# Reading a minibinder's interface with an MmcQ/YjbR protein

The starting design was a 94-residue minibinder, modelled with its strands, a loop and the ends of two helices against an MmcQ/YjbR family DNA-binding protein from Bacteroidales.

Target: MNLEDFRNLCLSFPCAKENSPWTEPQYQNLVTFTVADKWFCLLDMDKKACNLKCPVESVTELQDKYQGVQPAWHMNKTHWITVLLDSDVPAEEIKILVKQAYDLIVASLSKSKRAELGLSQ

Starting binder: SELTAEELTALLRRLAPRLAREGPVEVSFAMPSPSGIVRGTVSVEPEPEPPDSPDKRAKLDRAARLIEEAGGDAPLFFDDDDREELAEIVRELQ

The binder's Phe77 sat among aromatic and aliphatic target side chains. The loop before it hydrogen-bonded to the target's His74, and the aspartates after it met the target's Lys38, Lys53, Asn76 and Trp80.

Every structure and binding outcome here was computed, and nothing was measured. Each design was built on, and compared with, the best so far, which I'll call the reference.

## Glutamate in place of Phe77

The binder's Phe77, on the third strand, packed against the target's Trp22, Leu30, Trp39, Leu42, His74 and Met75, and shared a backbone hydrogen bond with His74. For the glutamate variant, predicted affinity declined steeply. No reliable pose emerged, probably because a charge is costly to bury in so greasy a pocket.

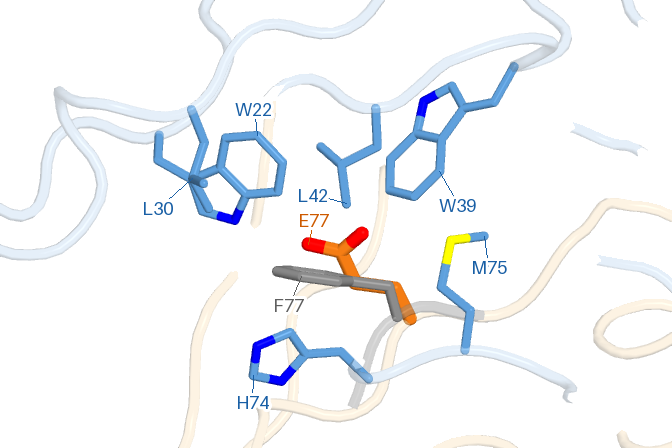
Glutamate (orange) in place of Phe77 (gray), laid onto the earlier pose, with target residues Trp22, Leu30, Trp39, Leu42, His74 and Met75 in blue. Each close-up shows one of several predicted models, with close polar atoms joined by dashes; only those that persist from model to model count as bonds in the text.

## Lysine in place of Pro32

The binder's Pro32, on the first strand, rested against the target's Trp39. The lysine variant was predicted to engage the target less strongly than the reference did. Lysine kept that contact and hydrogen-bonded to the backbone of the target's Asp37, so the contacts don't explain the loss.

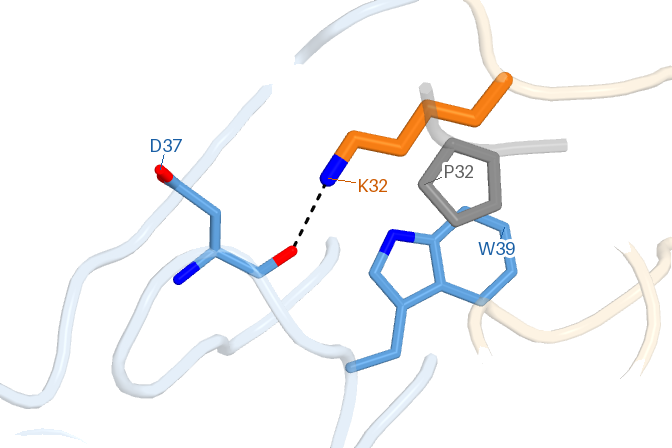
Lysine in place of Pro32, with the target's Asp37 and Trp39.

## Asparagine in place of Asp79

The binder's Asp79, in a loop, formed a salt bridge with the target's Lys53 and both packed against and hydrogen-bonded to Trp80. Modelling suggested that with asparagine the binder lost much of its affinity. It could not be placed with confidence. Asparagine is nearly the same size but neutral, which points to the charge.

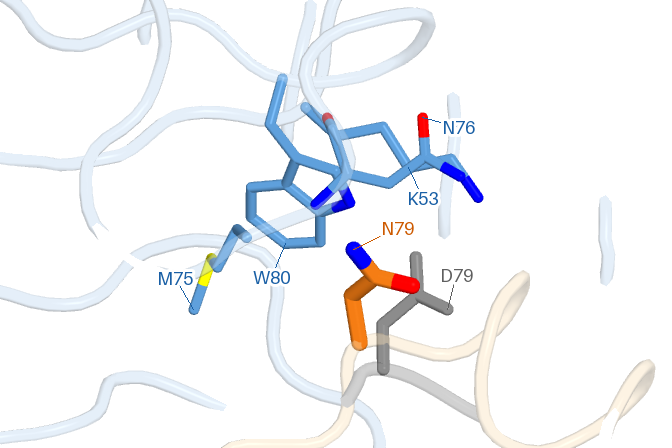
Asparagine in place of Asp79, with the target's Lys53, Met75, Asn76 and Trp80.

## Alanine in place of Pro75

The binder's loop residue Pro75 lay against the target's Tyr27, its backbone bonded to His74. Per the model, alanine probably impaired recognition severely. That bond survived, but the Tyr27 contact went, as did backbone bonds from the binder's Gly71, Asp73 and Ala74. Proline's ring may both supply packing and hold the loop in shape.

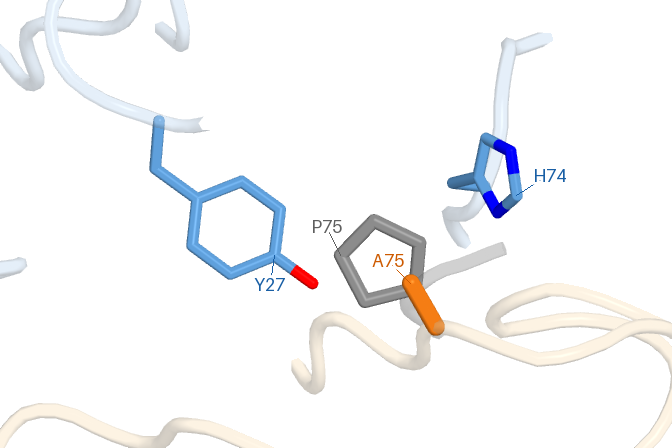
Alanine in place of Pro75, with the target's Tyr27 and His74.

## Threonine in place of Phe77

Back in the target's pocket, the binder's Phe77 spanned Trp22, Trp39 and their neighbours. With threonine, predicted affinity fell sharply. Again there was no trustworthy pose; a short, polar side chain presumably could not fill the space.

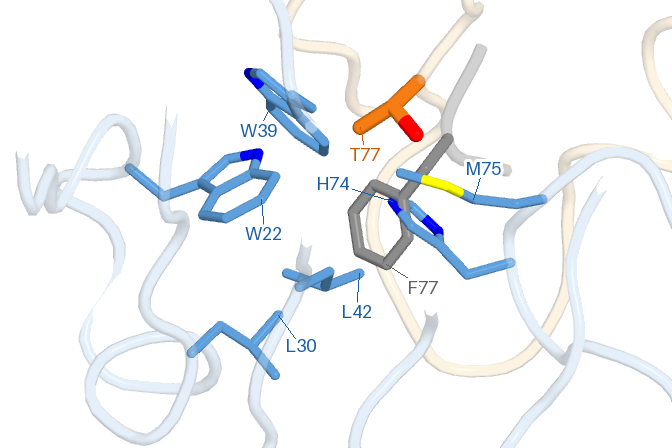
Threonine in place of Phe77, with the target's Trp22, Leu30, Trp39, Leu42, His74 and Met75.

## Phenylalanine in place of Ile37, leucine in place of Ala70, tyrosine in place of Leu76

The binder's Ile37, on the second strand, touched the target's Pro21; Ala70, on the second helix, touched Met75; and Leu76, on the third strand, grazed His74. My read of the prediction was a probable loss in affinity.

Phe37 found no stable partner, and Tyr76 still only brushed His74. Leu70 added packing on the target's Asn76 and a backbone bond to Lys77, while the binder's Glu69 and Gly71 lost their bonds to that lysine. No single change could be blamed.

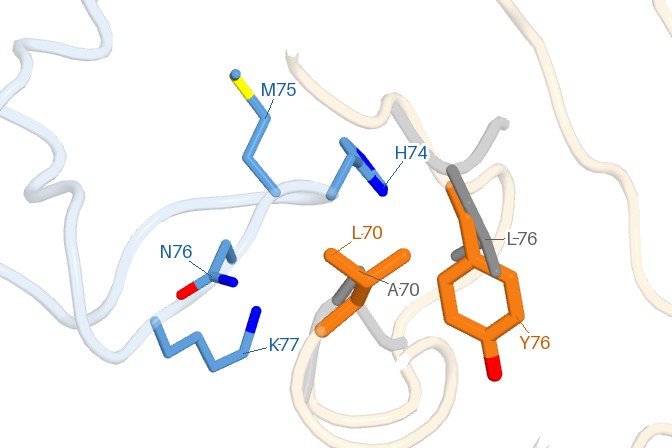
Leucine in place of Ala70 and tyrosine in place of Leu76, with the target's His74, Met75, Asn76 and Lys77.

## Leucine in place of Phe77

The binder's Phe77 reached the target's Leu30 and Leu42 as well as the aromatic residues nearby. For the leucine variant, computed affinity declined. Leucine kept the rest of the pocket and added the target's Trp73, but missed both leucines. Hydrophobicity apparently helped without replacing the ring's reach.

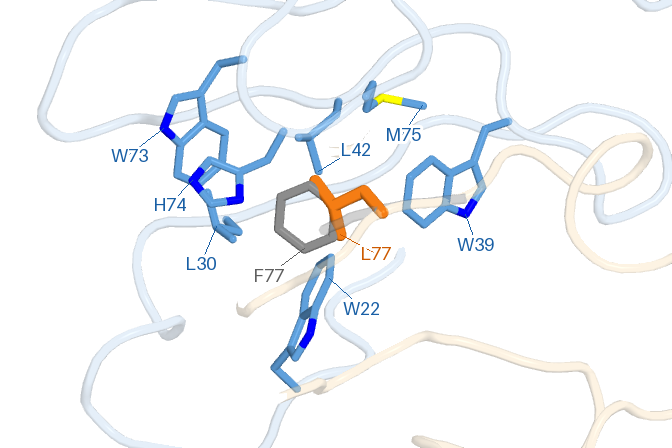
Leucine in place of Phe77, with the target's Trp22, Leu30, Trp39, Leu42, Trp73, His74 and Met75.

## Valine in place of Arg39

The binder's Arg39, on the second strand, formed a salt bridge with the target's Glu24 and a hydrogen bond to Pro21's backbone. In the model, the valine variant bound less strongly than the reference. Valine packed on Pro21 and Trp22, the pose shifted, and backbone bonds to the target's Lys77 were lost. Arginine's polar links may have kept the binder aligned.

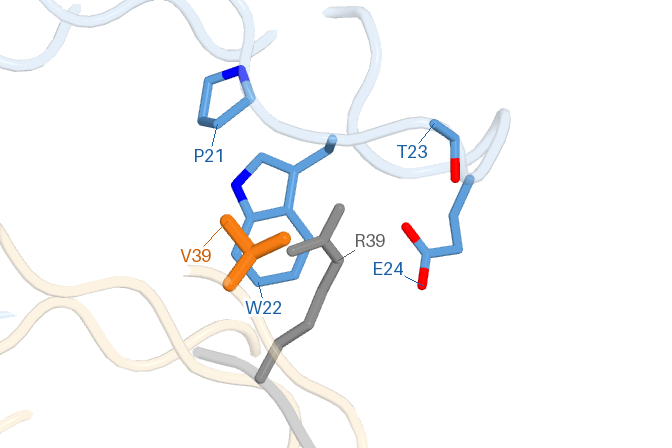
Valine in place of Arg39, with the target's Pro21, Trp22, Thr23 and Glu24.

## Tryptophan in place of Asp82

The binder's Asp82, on the third helix, lay against the target's Asn76 and hydrogen-bonded to it. Modelling suggested that tryptophan cost the binder a great deal of affinity. It packed on the target's Met75 and Asn76 without that bond, and the binder's Asp79 lost its salt bridge to Lys53. The bulky ring probably disturbed its neighbours.

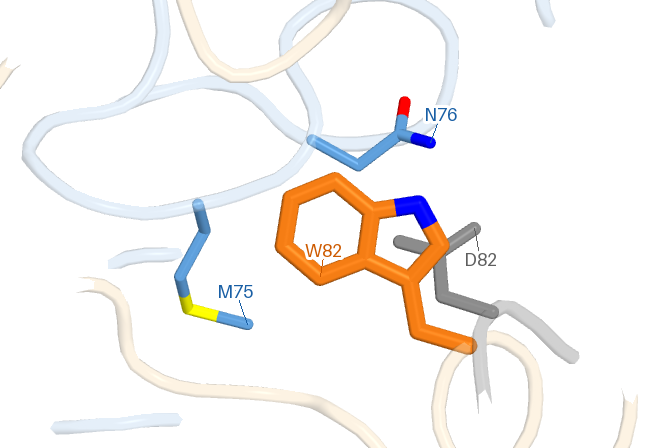
Tryptophan in place of Asp82, with the target's Met75 and Asn76.

## Isoleucine in place of Ala30

The binder's Ala30, on the first strand, touched only the target's Trp22. Per the model, isoleucine probably enhanced recognition. It reached the target's Tyr27 too, and the binder's Glu69 gained a hydrogen bond to Thr78. The larger side chain likely covered aromatic surface that alanine had left bare. This design became the reference.

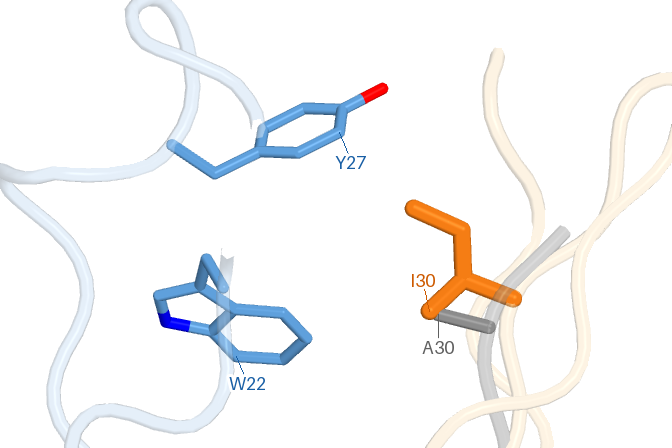
Isoleucine in place of Ala30, with the target's Trp22 and Tyr27.

## Alanine in place of Phe77

In the new reference, the binder's Phe77 packed against the target's Trp22, Leu30, Trp39, Leu42 and His74. With alanine, expected affinity plunged. Only the Trp39 contact and the backbone bond to His74 remained, suggesting that the bond could not make up for a nearly empty pocket.

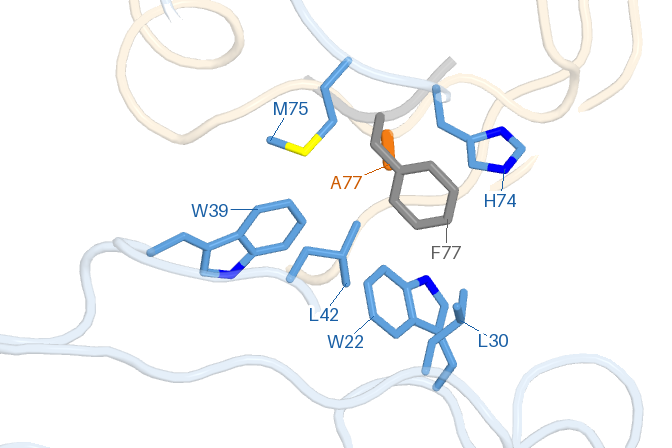
Alanine in place of Phe77, with the target's Trp22, Leu30, Trp39, Leu42, His74 and Met75.

## Proline in place of Asp73

The binder's loop residue Asp73 leaned on the target's His74 and bonded to it through the backbone. I read the prediction for proline as probably no real difference in affinity. The packing went but the bond stayed, so the backbone seemed to matter more than the side chain. The reference stood.

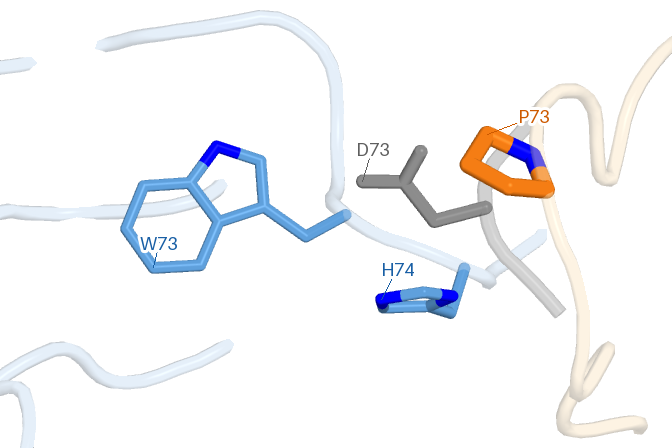
Proline in place of Asp73, with the target's Trp73 and His74.

## Tryptophan in place of Phe77

The binder's Phe77 touched the target's Trp22 and Trp39 along with Leu30, Leu42 and His74. For the tryptophan variant, modelled affinity declined. The larger ring held those last residues and met Met75, but lost both target tryptophans. The pocket seemed to select for shape as well as greasiness.

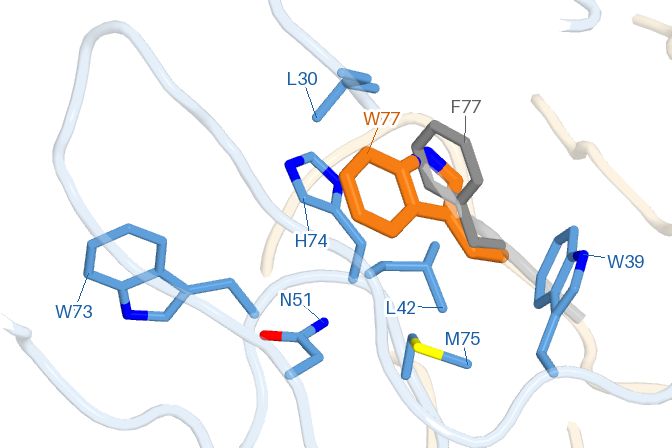
Tryptophan in place of Phe77, with the target's Leu30, Trp39, Leu42, Asn51, Trp73, His74 and Met75.

## Threonine in place of Asp79

The binder's Asp79 linked the target's Lys53 and Trp80. The threonine variant was predicted to engage the target far less strongly than the reference did. It still packed on Trp80 but lost the salt bridge and hydrogen bond, and the binder's Asp80 and Asp82 lost hydrogen bonds too. As with asparagine, the missing carboxylate was the likely cause.

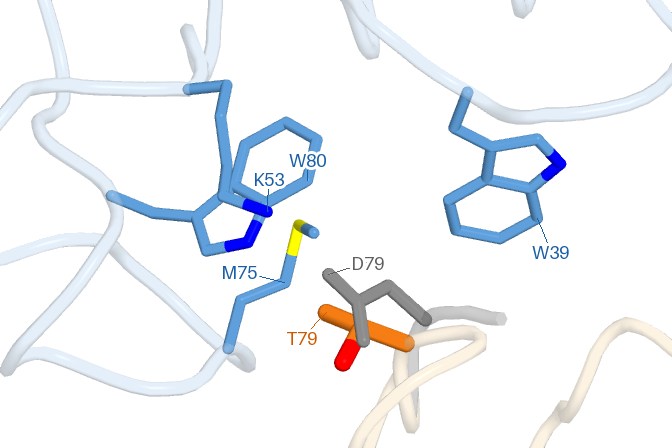
Threonine in place of Asp79, with the target's Trp39, Lys53, Met75 and Trp80.

## Valine in place of Pro75

The binder's Pro75 contacted the target's Tyr27 and bonded to His74. Modelling suggested that with valine the binder lost affinity. Both contacts persisted, though the binder's Asp73 bonded differently to His74 and Asp80 let go of the target's Trp39 backbone. Valine could apparently supply the packing that alanine lacked, but perhaps not proline's rigidity.

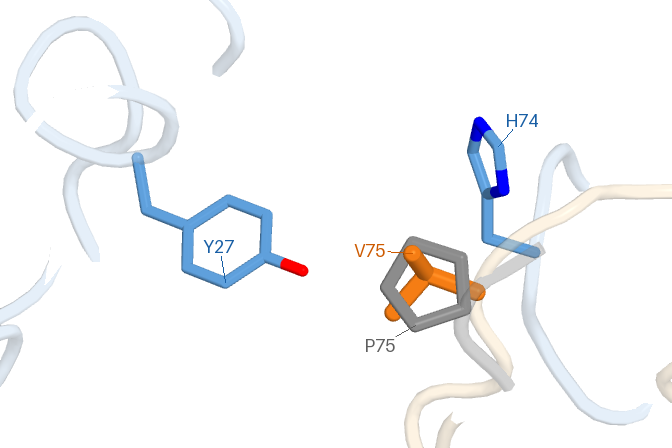
Valine in place of Pro75, with the target's Tyr27 and His74.

## Phenylalanine in place of Ile30 and Ala70, lysine in place of Asp73

The binder's Ile30 touched the target's Trp22 and Tyr27, Ala70 touched Met75, and Asp73 lay against His74. Per the model, these changes together probably enhanced recognition, and all were carried forward.

Phe30 extended its packing to the target's Glu24. Phe70 packed on Met75 and Asn76 and made a backbone bond to Lys77, while the binder's Gly71 lost its own. Lys73 kept only the backbone bond to His74. Broader packing may explain the gain, but no change was tested alone, and Leu70 had made similar contacts in a design that fared worse.

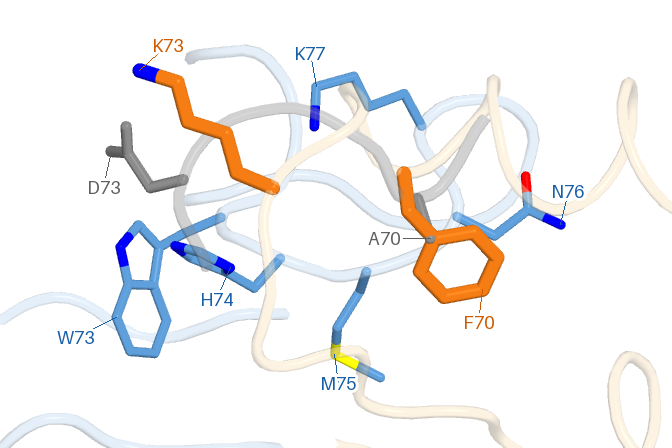
Phenylalanine in place of Ala70 and lysine in place of Asp73, with the target's Trp73, His74, Met75, Asn76 and Lys77.

## What this target wants

That last design was the best overall. It differed from the start by Phe30, Phe70 and Lys73, had a confidently modelled interface, and was predicted to bind far better.

Final binder: SELTAEELTALLRRLAPRLAREGPVEVSFFMPSPSGIVRGTVSVEPEPEPPDSPDKRAKLDRAARLIEEFGGKAPLFFDDDDREELAEIVRELQ

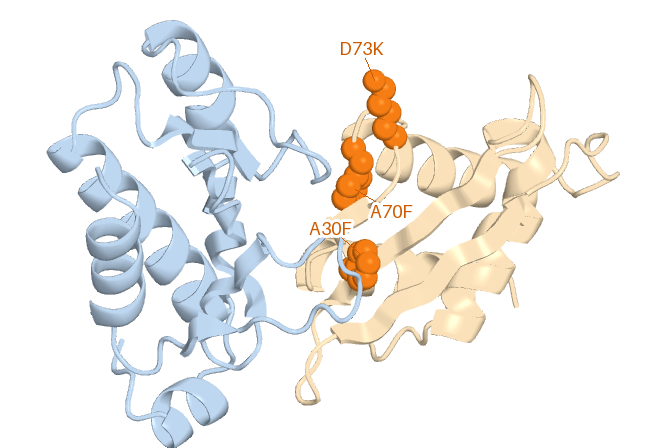
The final complex, with the target pale blue, the binder pale orange and side chains that differ from the start as orange spheres.

The predictions favored phenylalanine at binder position 77, filling the pocket around the target's Trp22, Leu30, Trp39 and Leu42. They favored aspartate at 79, facing Lys53 and Trp80, and proline at 75, beside Tyr27 and His74. Around that core, the binder's Pro32, Arg39 and Asp82 each outperformed the one replacement tried.

The clearest room for gain was at binder position 30, where a larger hydrophobic side chain reached the target's Tyr27. Phenylalanine at 70 had support only in combination, and 73 appeared tolerant with its backbone bond intact.

The predictions argued against small, polar or oversized residues at 77, a neutral residue at 79, and trading the polar links at 39 or 82 for hydrophobic packing.